Our target is a GST N-terminal domain-containing protein from Burkholderia sp. lig30: MLIKALRVGLGQLILLSDAVSRPRPQRRGAQGQANVEKEAARLSLYQFHSCPFCVKTRRALHRLNVPMTLHDAKNDPIARDRLLAGGGKIKVPCLHIQEEGQSRWLYESNAIIAYLEQRFAGIA

Our binder is a nanobody, which starts out like this: QVQLQESGGGLVQAGGSLRLSCAVSGITISRYDMYWYRQAPGKQRELVAIIWVGGNTFYADSAKGRFTISRDNTKNTVYLQMDNLKPEDTAVYYCNAPTGRGDYWGQGTQVTVSS

In silico complex, binder last:
């Protein structure tokens, strides 16, 4: 009871903090942004809305100006089943990567952010 | 635009076989994980099988050893071969393609297994 109330309150505080402090998104030429969107079509993020690590990851997506489908692994049993079957555990955030020749499930917010930086930060 | 269309459902006696097809347009299926789900009356939609990019497969416990997922990239079509069918396999079967631009579903095909 008290522990759940504390977690809900911390989640709301994190969402409020994110809302007022979001970084400015990267701007690209029209072709550069079209290339980002094409690449991002093979990616999606499994996440909980108020999880701090998920907020951190979404902030990175916003800053990099990468559109991405977000799957609600907390409340959507289809998303949760996919995450378990593909990734092996129900842990978020998890980036689903559909590349040529393989399907990858990348856990840990820092690893996900590093991947996103490597793939998208240099596109102009 | 992405469209998925299932076919091959029908009425079959227990112990029988069916092959479901999912014809896909608007995406190249070799680039995406492809899924089969099913939903029995009054139950939640449940995962049946996955074929991942690269060709590895996954089966739910209820499907292992009886169902085989495959795809034909030249026809852009996903299949579900269902053998030794049981009455509890009765459901609407759905093809699914989760992508970064959307989570696409077919309209479903009814499979009814009579005893």
């Amino acid at each position: 009871m008290l522990i759940k109330a504390l977690r809900v309150g911390l989640g709301q505080l994190i969402l409020l903090s994110d809302a007022v402090s979001r970084p400015r998104p990267q701007r690209r030429g029209a072709q550069g942004q079209a290339n980002v969107e094409k690449e991002a079509a093979r990616l999606s993020l499994y996440q909980f809305h108020s999880c701090p690590f998920c907020v951190k990851t979404r902030r990175a997506l916003h800053r990099l100006n990468v559109p991405m489908t977000l799957h609600d692994a907390k409340n959507d049993p289809i998303a949760r089943d996919r995450l378990l079957a593909g990734g092996g555990k129900i842990k978020v955030p998890c980036l689903h990567i559909q590349e040529e020749g393989q399907s990858r499930w990348l856990y840990e917010s820092n690893a996900i952010i590093a991947y996103l930086e490597q793939r998208f930060a240099g596109i102009a | 635009q992405v469209q998925l269309q299932e076919s091959g459902g029908g009425l079959v006696q227990a112990g029988g076989s069916l092959r479901l097809s999912c014809a896909v347009s608007g995406i190249t299926i070799s680039r995406y994980d492809m899924y089969w789900y099913r939903q029995a009356p009054g139950k939640q939609r449940e995962l049946v099988a996955i074929i991942w990019v690269g060709g590895n497969t996954f089966y739910a416990d209820s499907a292992k050893g009886r169902f085989t997922i495959s795809r034909d990239n030249t026809k852009n079509t996903v299949y579900l071969q269902m053998d030794n069918l049981k009455p509890e396999d009765t459901a609407v079967y759905y093809c699914n393609a989760p992508t970064g631009r959307g989570d696409y579903w077919g309209q479903g095909t009814q499979v009814t297994v009579s005893s």

The site spans two helical stretches of the target, around A41 and R42 and from P77 to G86, along with T69, H71 and the strands and turn from H96 to W105. Both chains are numbered sequentially, so nanobody positions follow no antibody scheme. Every structure and binding effect here is computed, and none is measured.

## V53P

We begin in the binder's CDR2, swapping in proline for V53, which rests against target G101 and Q102. Predicted binding is reduced, so we keep valine. Proline holds both contacts and adds target S103, but binder W52 loses touch with target G86. The rigid ring may be shifting its neighbour.

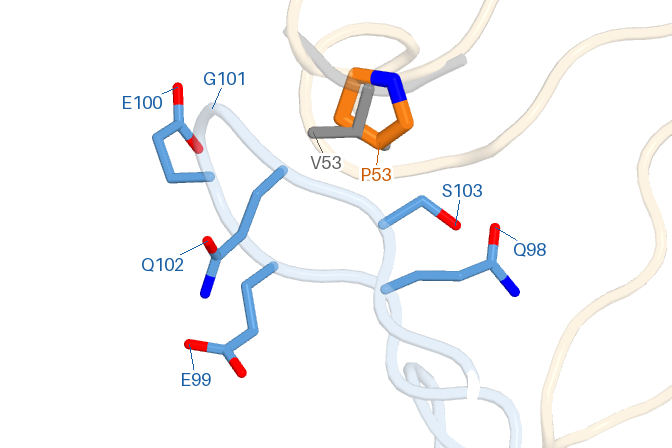
V53P near target G101, Q102 and S103, with the old side chain gray, the new one orange and target residues blue. Each close-up shows one of several predicted models, with close polar atoms joined by dashes; a bond that most other predictions lack is treated as absent in the text.

## G100A

In CDR3, binder G100 makes backbone hydrogen bonds to target A41 and T69. Give it a methyl group, and we get a far poorer predicted binder, which we drop. The variant cannot be placed reliably on the target. Perhaps such a close backbone approach needs glycine's small size or flexibility.

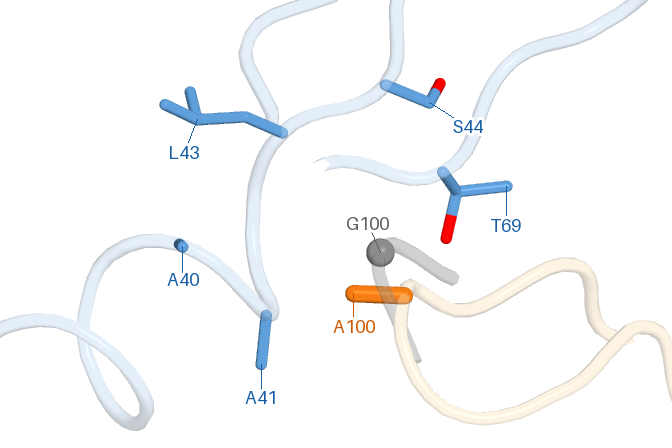
G100A beside target A40, A41 and T69.

## Y32W

Binder Y32, in CDR1, lies against target R42 and Q98, and here it becomes tryptophan. This swap is expected to enhance affinity, and it enters the working design. W32 keeps both partners and reaches target A41. Binder R31 now leans on target R42 and gains a backbone hydrogen bond with it, while binder G100 loses its bond to the backbone of target T69. The broader ring plausibly improves the fit enough to cover that loss.

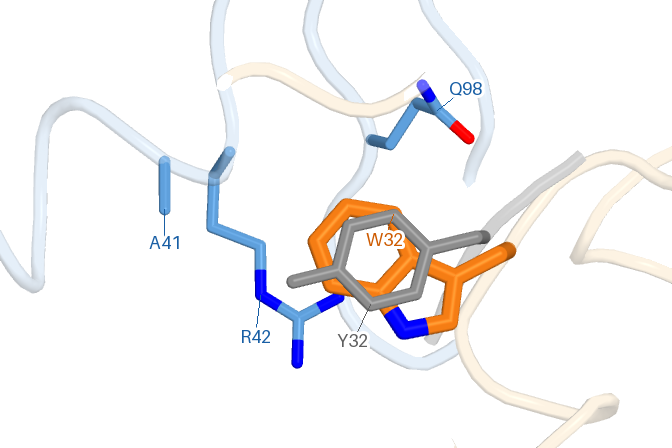
Y32W with target A41, R42 and Q98.

## G54R

Now arginine replaces binder G54, a CDR2 residue that only grazes target G101. Predicted binding is sharply reduced, and glycine stays. No dependable complex emerges, so we can only suspect that a long, charged side chain fits badly beside the target's turn.

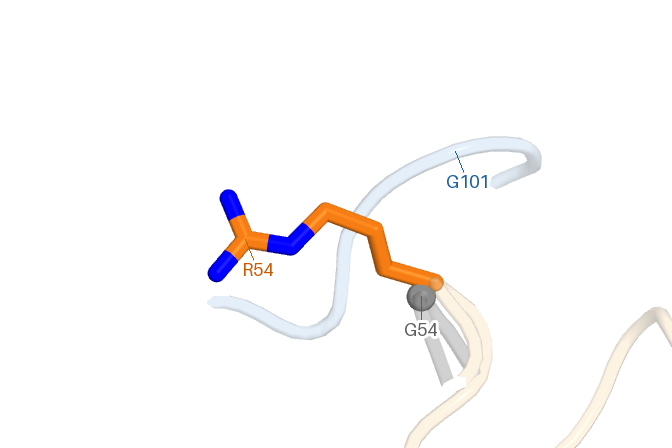
G54R next to target G101.

## R101K

Binder R101, in CDR3, sits against target A41. With lysine there, predicted binding is essentially unchanged, and the working design keeps arginine. Lysine makes the same contact, suggesting that either long, positive side chain will serve.

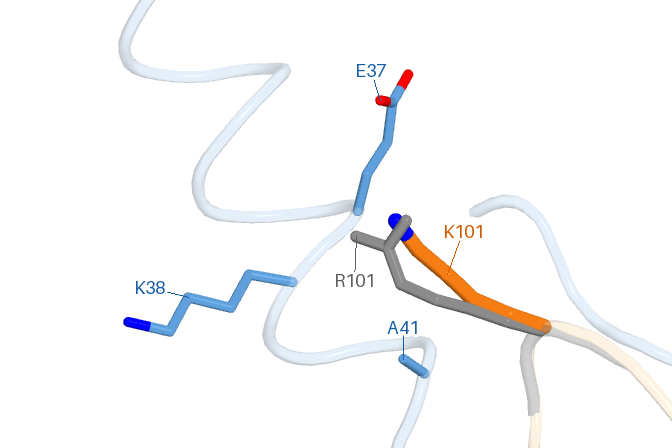
R101K near target E37, K38 and A41.

## D33Y

This variant puts tyrosine at binder D33 in CDR1. The aspartate hydrogen-bonds to target H96 and S103, and meets target Q98 through packing and a backbone hydrogen bond. The swap is expected to reduce affinity greatly, so we leave it behind. Its binding geometry is uncertain, but a bulky ring probably cannot reproduce that compact polar network.

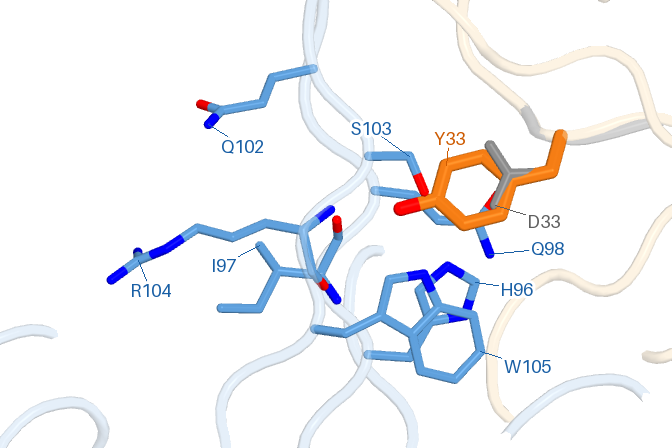
D33Y, laid onto the earlier design's pose, with target H96, Q98 and S103.

## D103Y

Binder D103, in CDR3, forms a salt bridge with target R82. What does tyrosine do here? It makes a much poorer predicted binder, and we retain aspartate. The ring touches target R82 and H71 and hydrogen-bonds to H71, yet these contacts apparently cannot replace the charge pair.

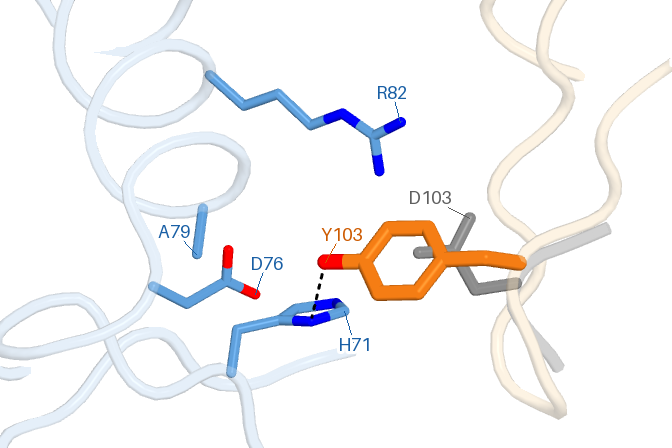
D103Y with target H71 and R82.

## N96Q

Target R82 also has a hydrogen bond to binder N96, in CDR3, which now lengthens to glutamine. Predicted binding is greatly reduced, so asparagine remains. Glutamine still bonds to R82, and the contacts do not explain the result.

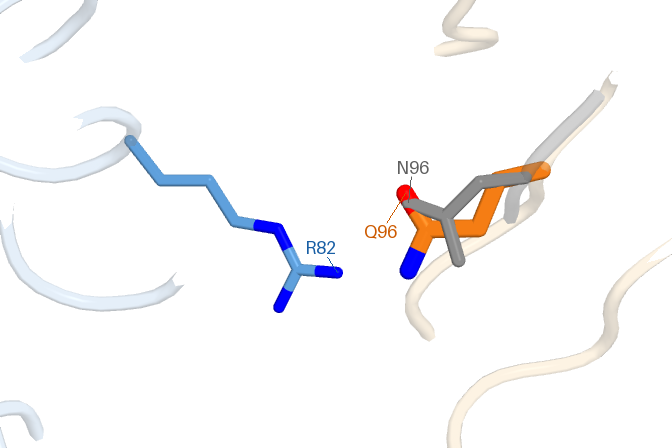
N96Q beside target R82.

## D33I

Back at binder D33, the partner of target H96, Q98 and S103, the swap is to isoleucine. This is a far poorer predicted binder, and we set it aside. There is no trustworthy structure to inspect, but a hydrocarbon side chain cannot make aspartate's hydrogen bonds, which is the likely cost.

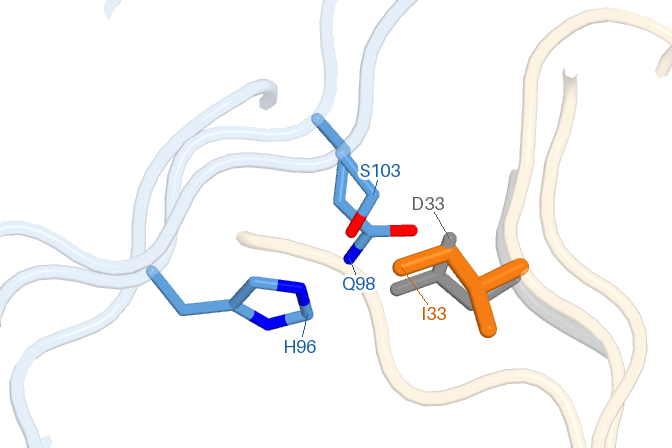
D33I, superimposed on the earlier design's pose, among target H96, Q98 and S103.

## V53I

In the working design, binder V53 touches target E100, G101 and Q102. Isoleucine adds one carbon. Predicted binding is improved, and we carry I53 forward alongside W32. It keeps G101 and Q102 and trades E100 for target Q98. Unlike proline, it probably extends the packing without constraining the backbone further.

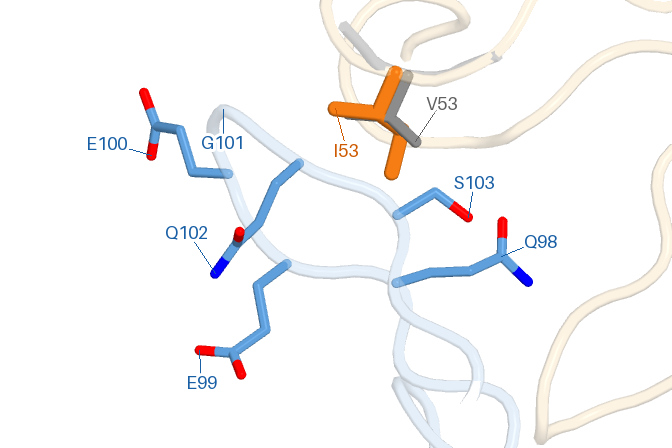
V53I along target Q98 through S103.

## G100A alongside W32 and I53

Alanine is tried again at binder G100, whose backbone still bonds to target A41 and T69. Predicted binding is strongly reduced, and we stay with glycine. This time we have contacts to read: alanine touches A41 and keeps the T69 bond, but the backbone bond to A41 is gone. Binder Y37 also loses its packing against target I78. The methyl seems to disturb how the loop seats.

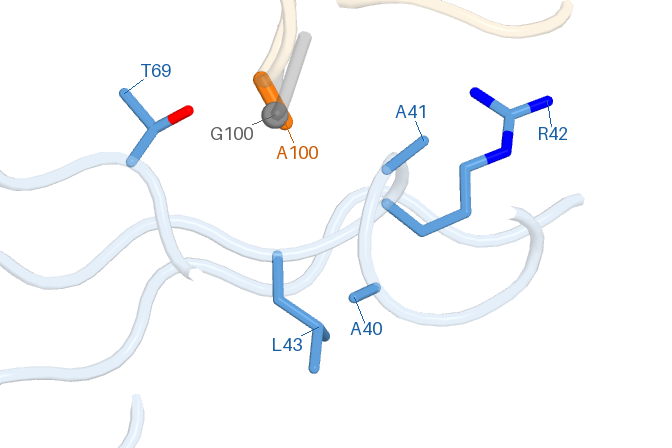
G100A with target A41, R42 and T69.

## G100K

Next, lysine takes the place of that same binder glycine, against target A41 and T69. The variant is a much poorer predicted binder and goes no further. No convincing arrangement is found, consistent with a spot that has trouble accepting even a methyl group.

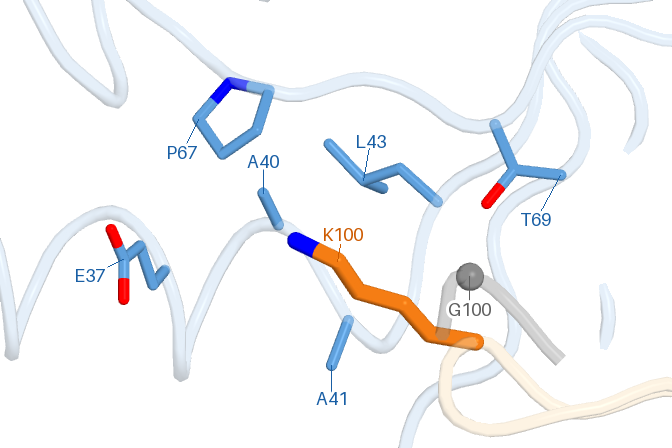
G100K near target E37, A41 and T69.

## Y35N

Binder Y35, in CDR1, presses against target R82, and this swap shrinks it to asparagine. We get a better predicted binder, so N35 joins the working design. It hardly reaches R82, but binder Y37, in the framework, gains a hydrogen bond to the backbone of target I78. Removing the ring may let the neighbouring surface settle against the helix.

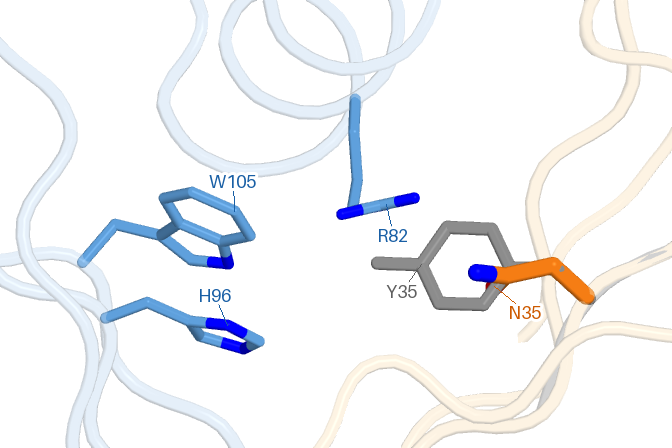
Y35N with target R82, H96 and W105.

## R101L

Leucine now replaces binder R101 at its contact with target A41. The swap is expected to reduce affinity, and arginine stays. Leucine still touches A41, so that contact does not explain the difference. Since lysine is tolerated, positive charge or a polar tip may matter, perhaps because target E37 is nearby.

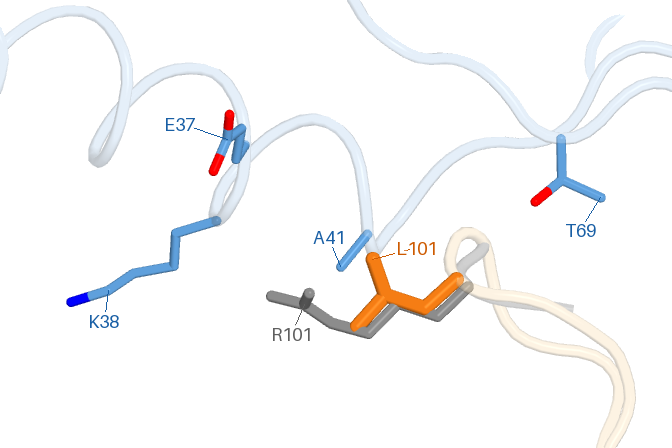
R101L near target E37, K38 and A41.

## D103H

Here histidine stands in for binder D103, the salt-bridge partner of target R82. Predicted binding is greatly reduced, and we keep aspartate. The modelled complex is too uncertain to interpret, but as with tyrosine, the missing negative charge is the likely reason.

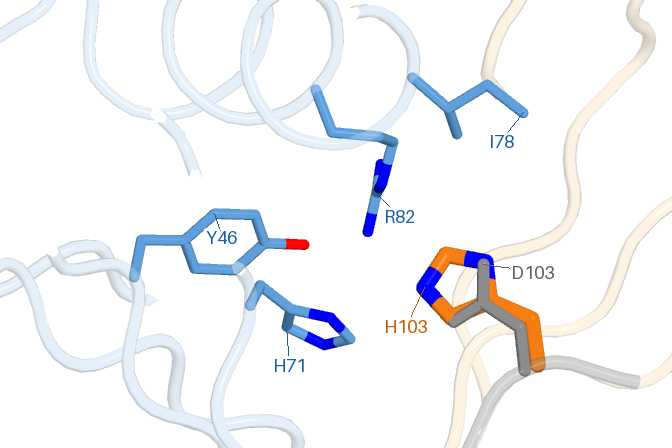
D103H with target H71, I78 and R82.

## D33T

Threonine offers a small, polar alternative to binder D33, facing target H96, Q98 and S103. It is expected to reduce affinity substantially and is not adopted. Like tyrosine and isoleucine, it yields no reliable placement. Polarity alone seems insufficient, and the network may need the carboxylate's shape or charge.

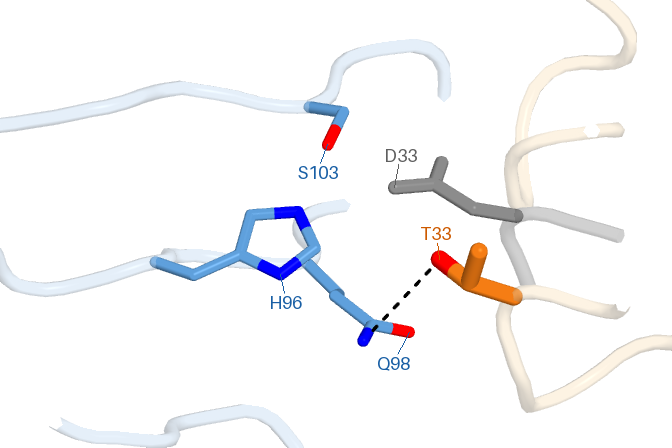
D33T among target H96, Q98 and S103.

## G102N

Binder G102, in CDR3, just brushes target T69, and here becomes asparagine. Predicted binding is reduced, so glycine remains. Asparagine finds no lasting partner, and binder Y37 loses its bond to the backbone of target I78. A change in the loop's shape may be spreading across the interface.

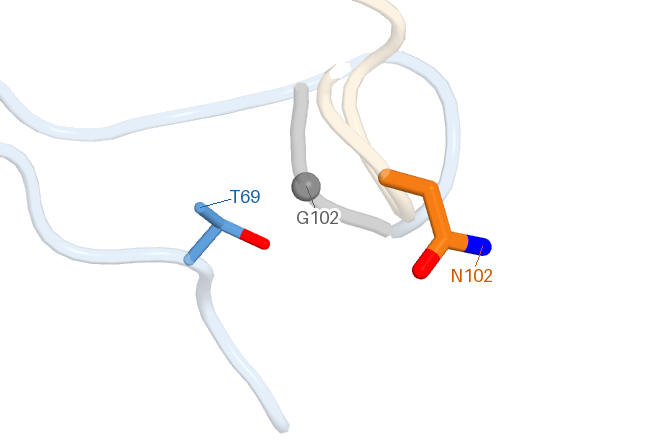
G102N beside target T69.

## The resulting design

The best design overall carries Y32W, Y35N and V53I, and is a far better predicted binder than the start: QVQLQESGGGLVQAGGSLRLSCAVSGITISRWDMNWYRQAPGKQRELVAIIWIGGNTFYADSAKGRFTISRDNTKNTVYLQMDNLKPEDTAVYYCNAPTGRGDYWGQGTQVTVSS

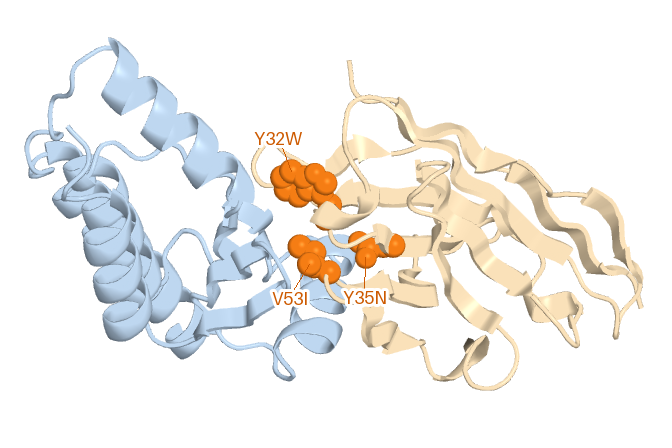
The whole final complex, with the target pale blue, the binder pale orange and the changed side chains as orange spheres.

So what does this target want? The predictions favor three anchors on the binder. One is aspartate at 33, bonding to target H96 and S103. Another is the group around target R82: negative D103 and short, polar N96, accompanied by Y37 and P98. The third is glycine at 100, whose backbone meets target A41 and T69.

Around these, they favor tryptophan at binder position 32 and isoleucine at 53, both against target Q98, with asparagine over tyrosine at 35 and arginine or lysine at 101. Binder W52, F58 and W105 also pack against the target's P77 to G86 helix, though no swap tests them.

They argue against replacing either aspartate, lengthening N96, putting proline at 53 or leucine at 101, and adding side chains at binder glycines 54, 100 and 102. In these models, extra packing pays only where the polar anchors stay in place.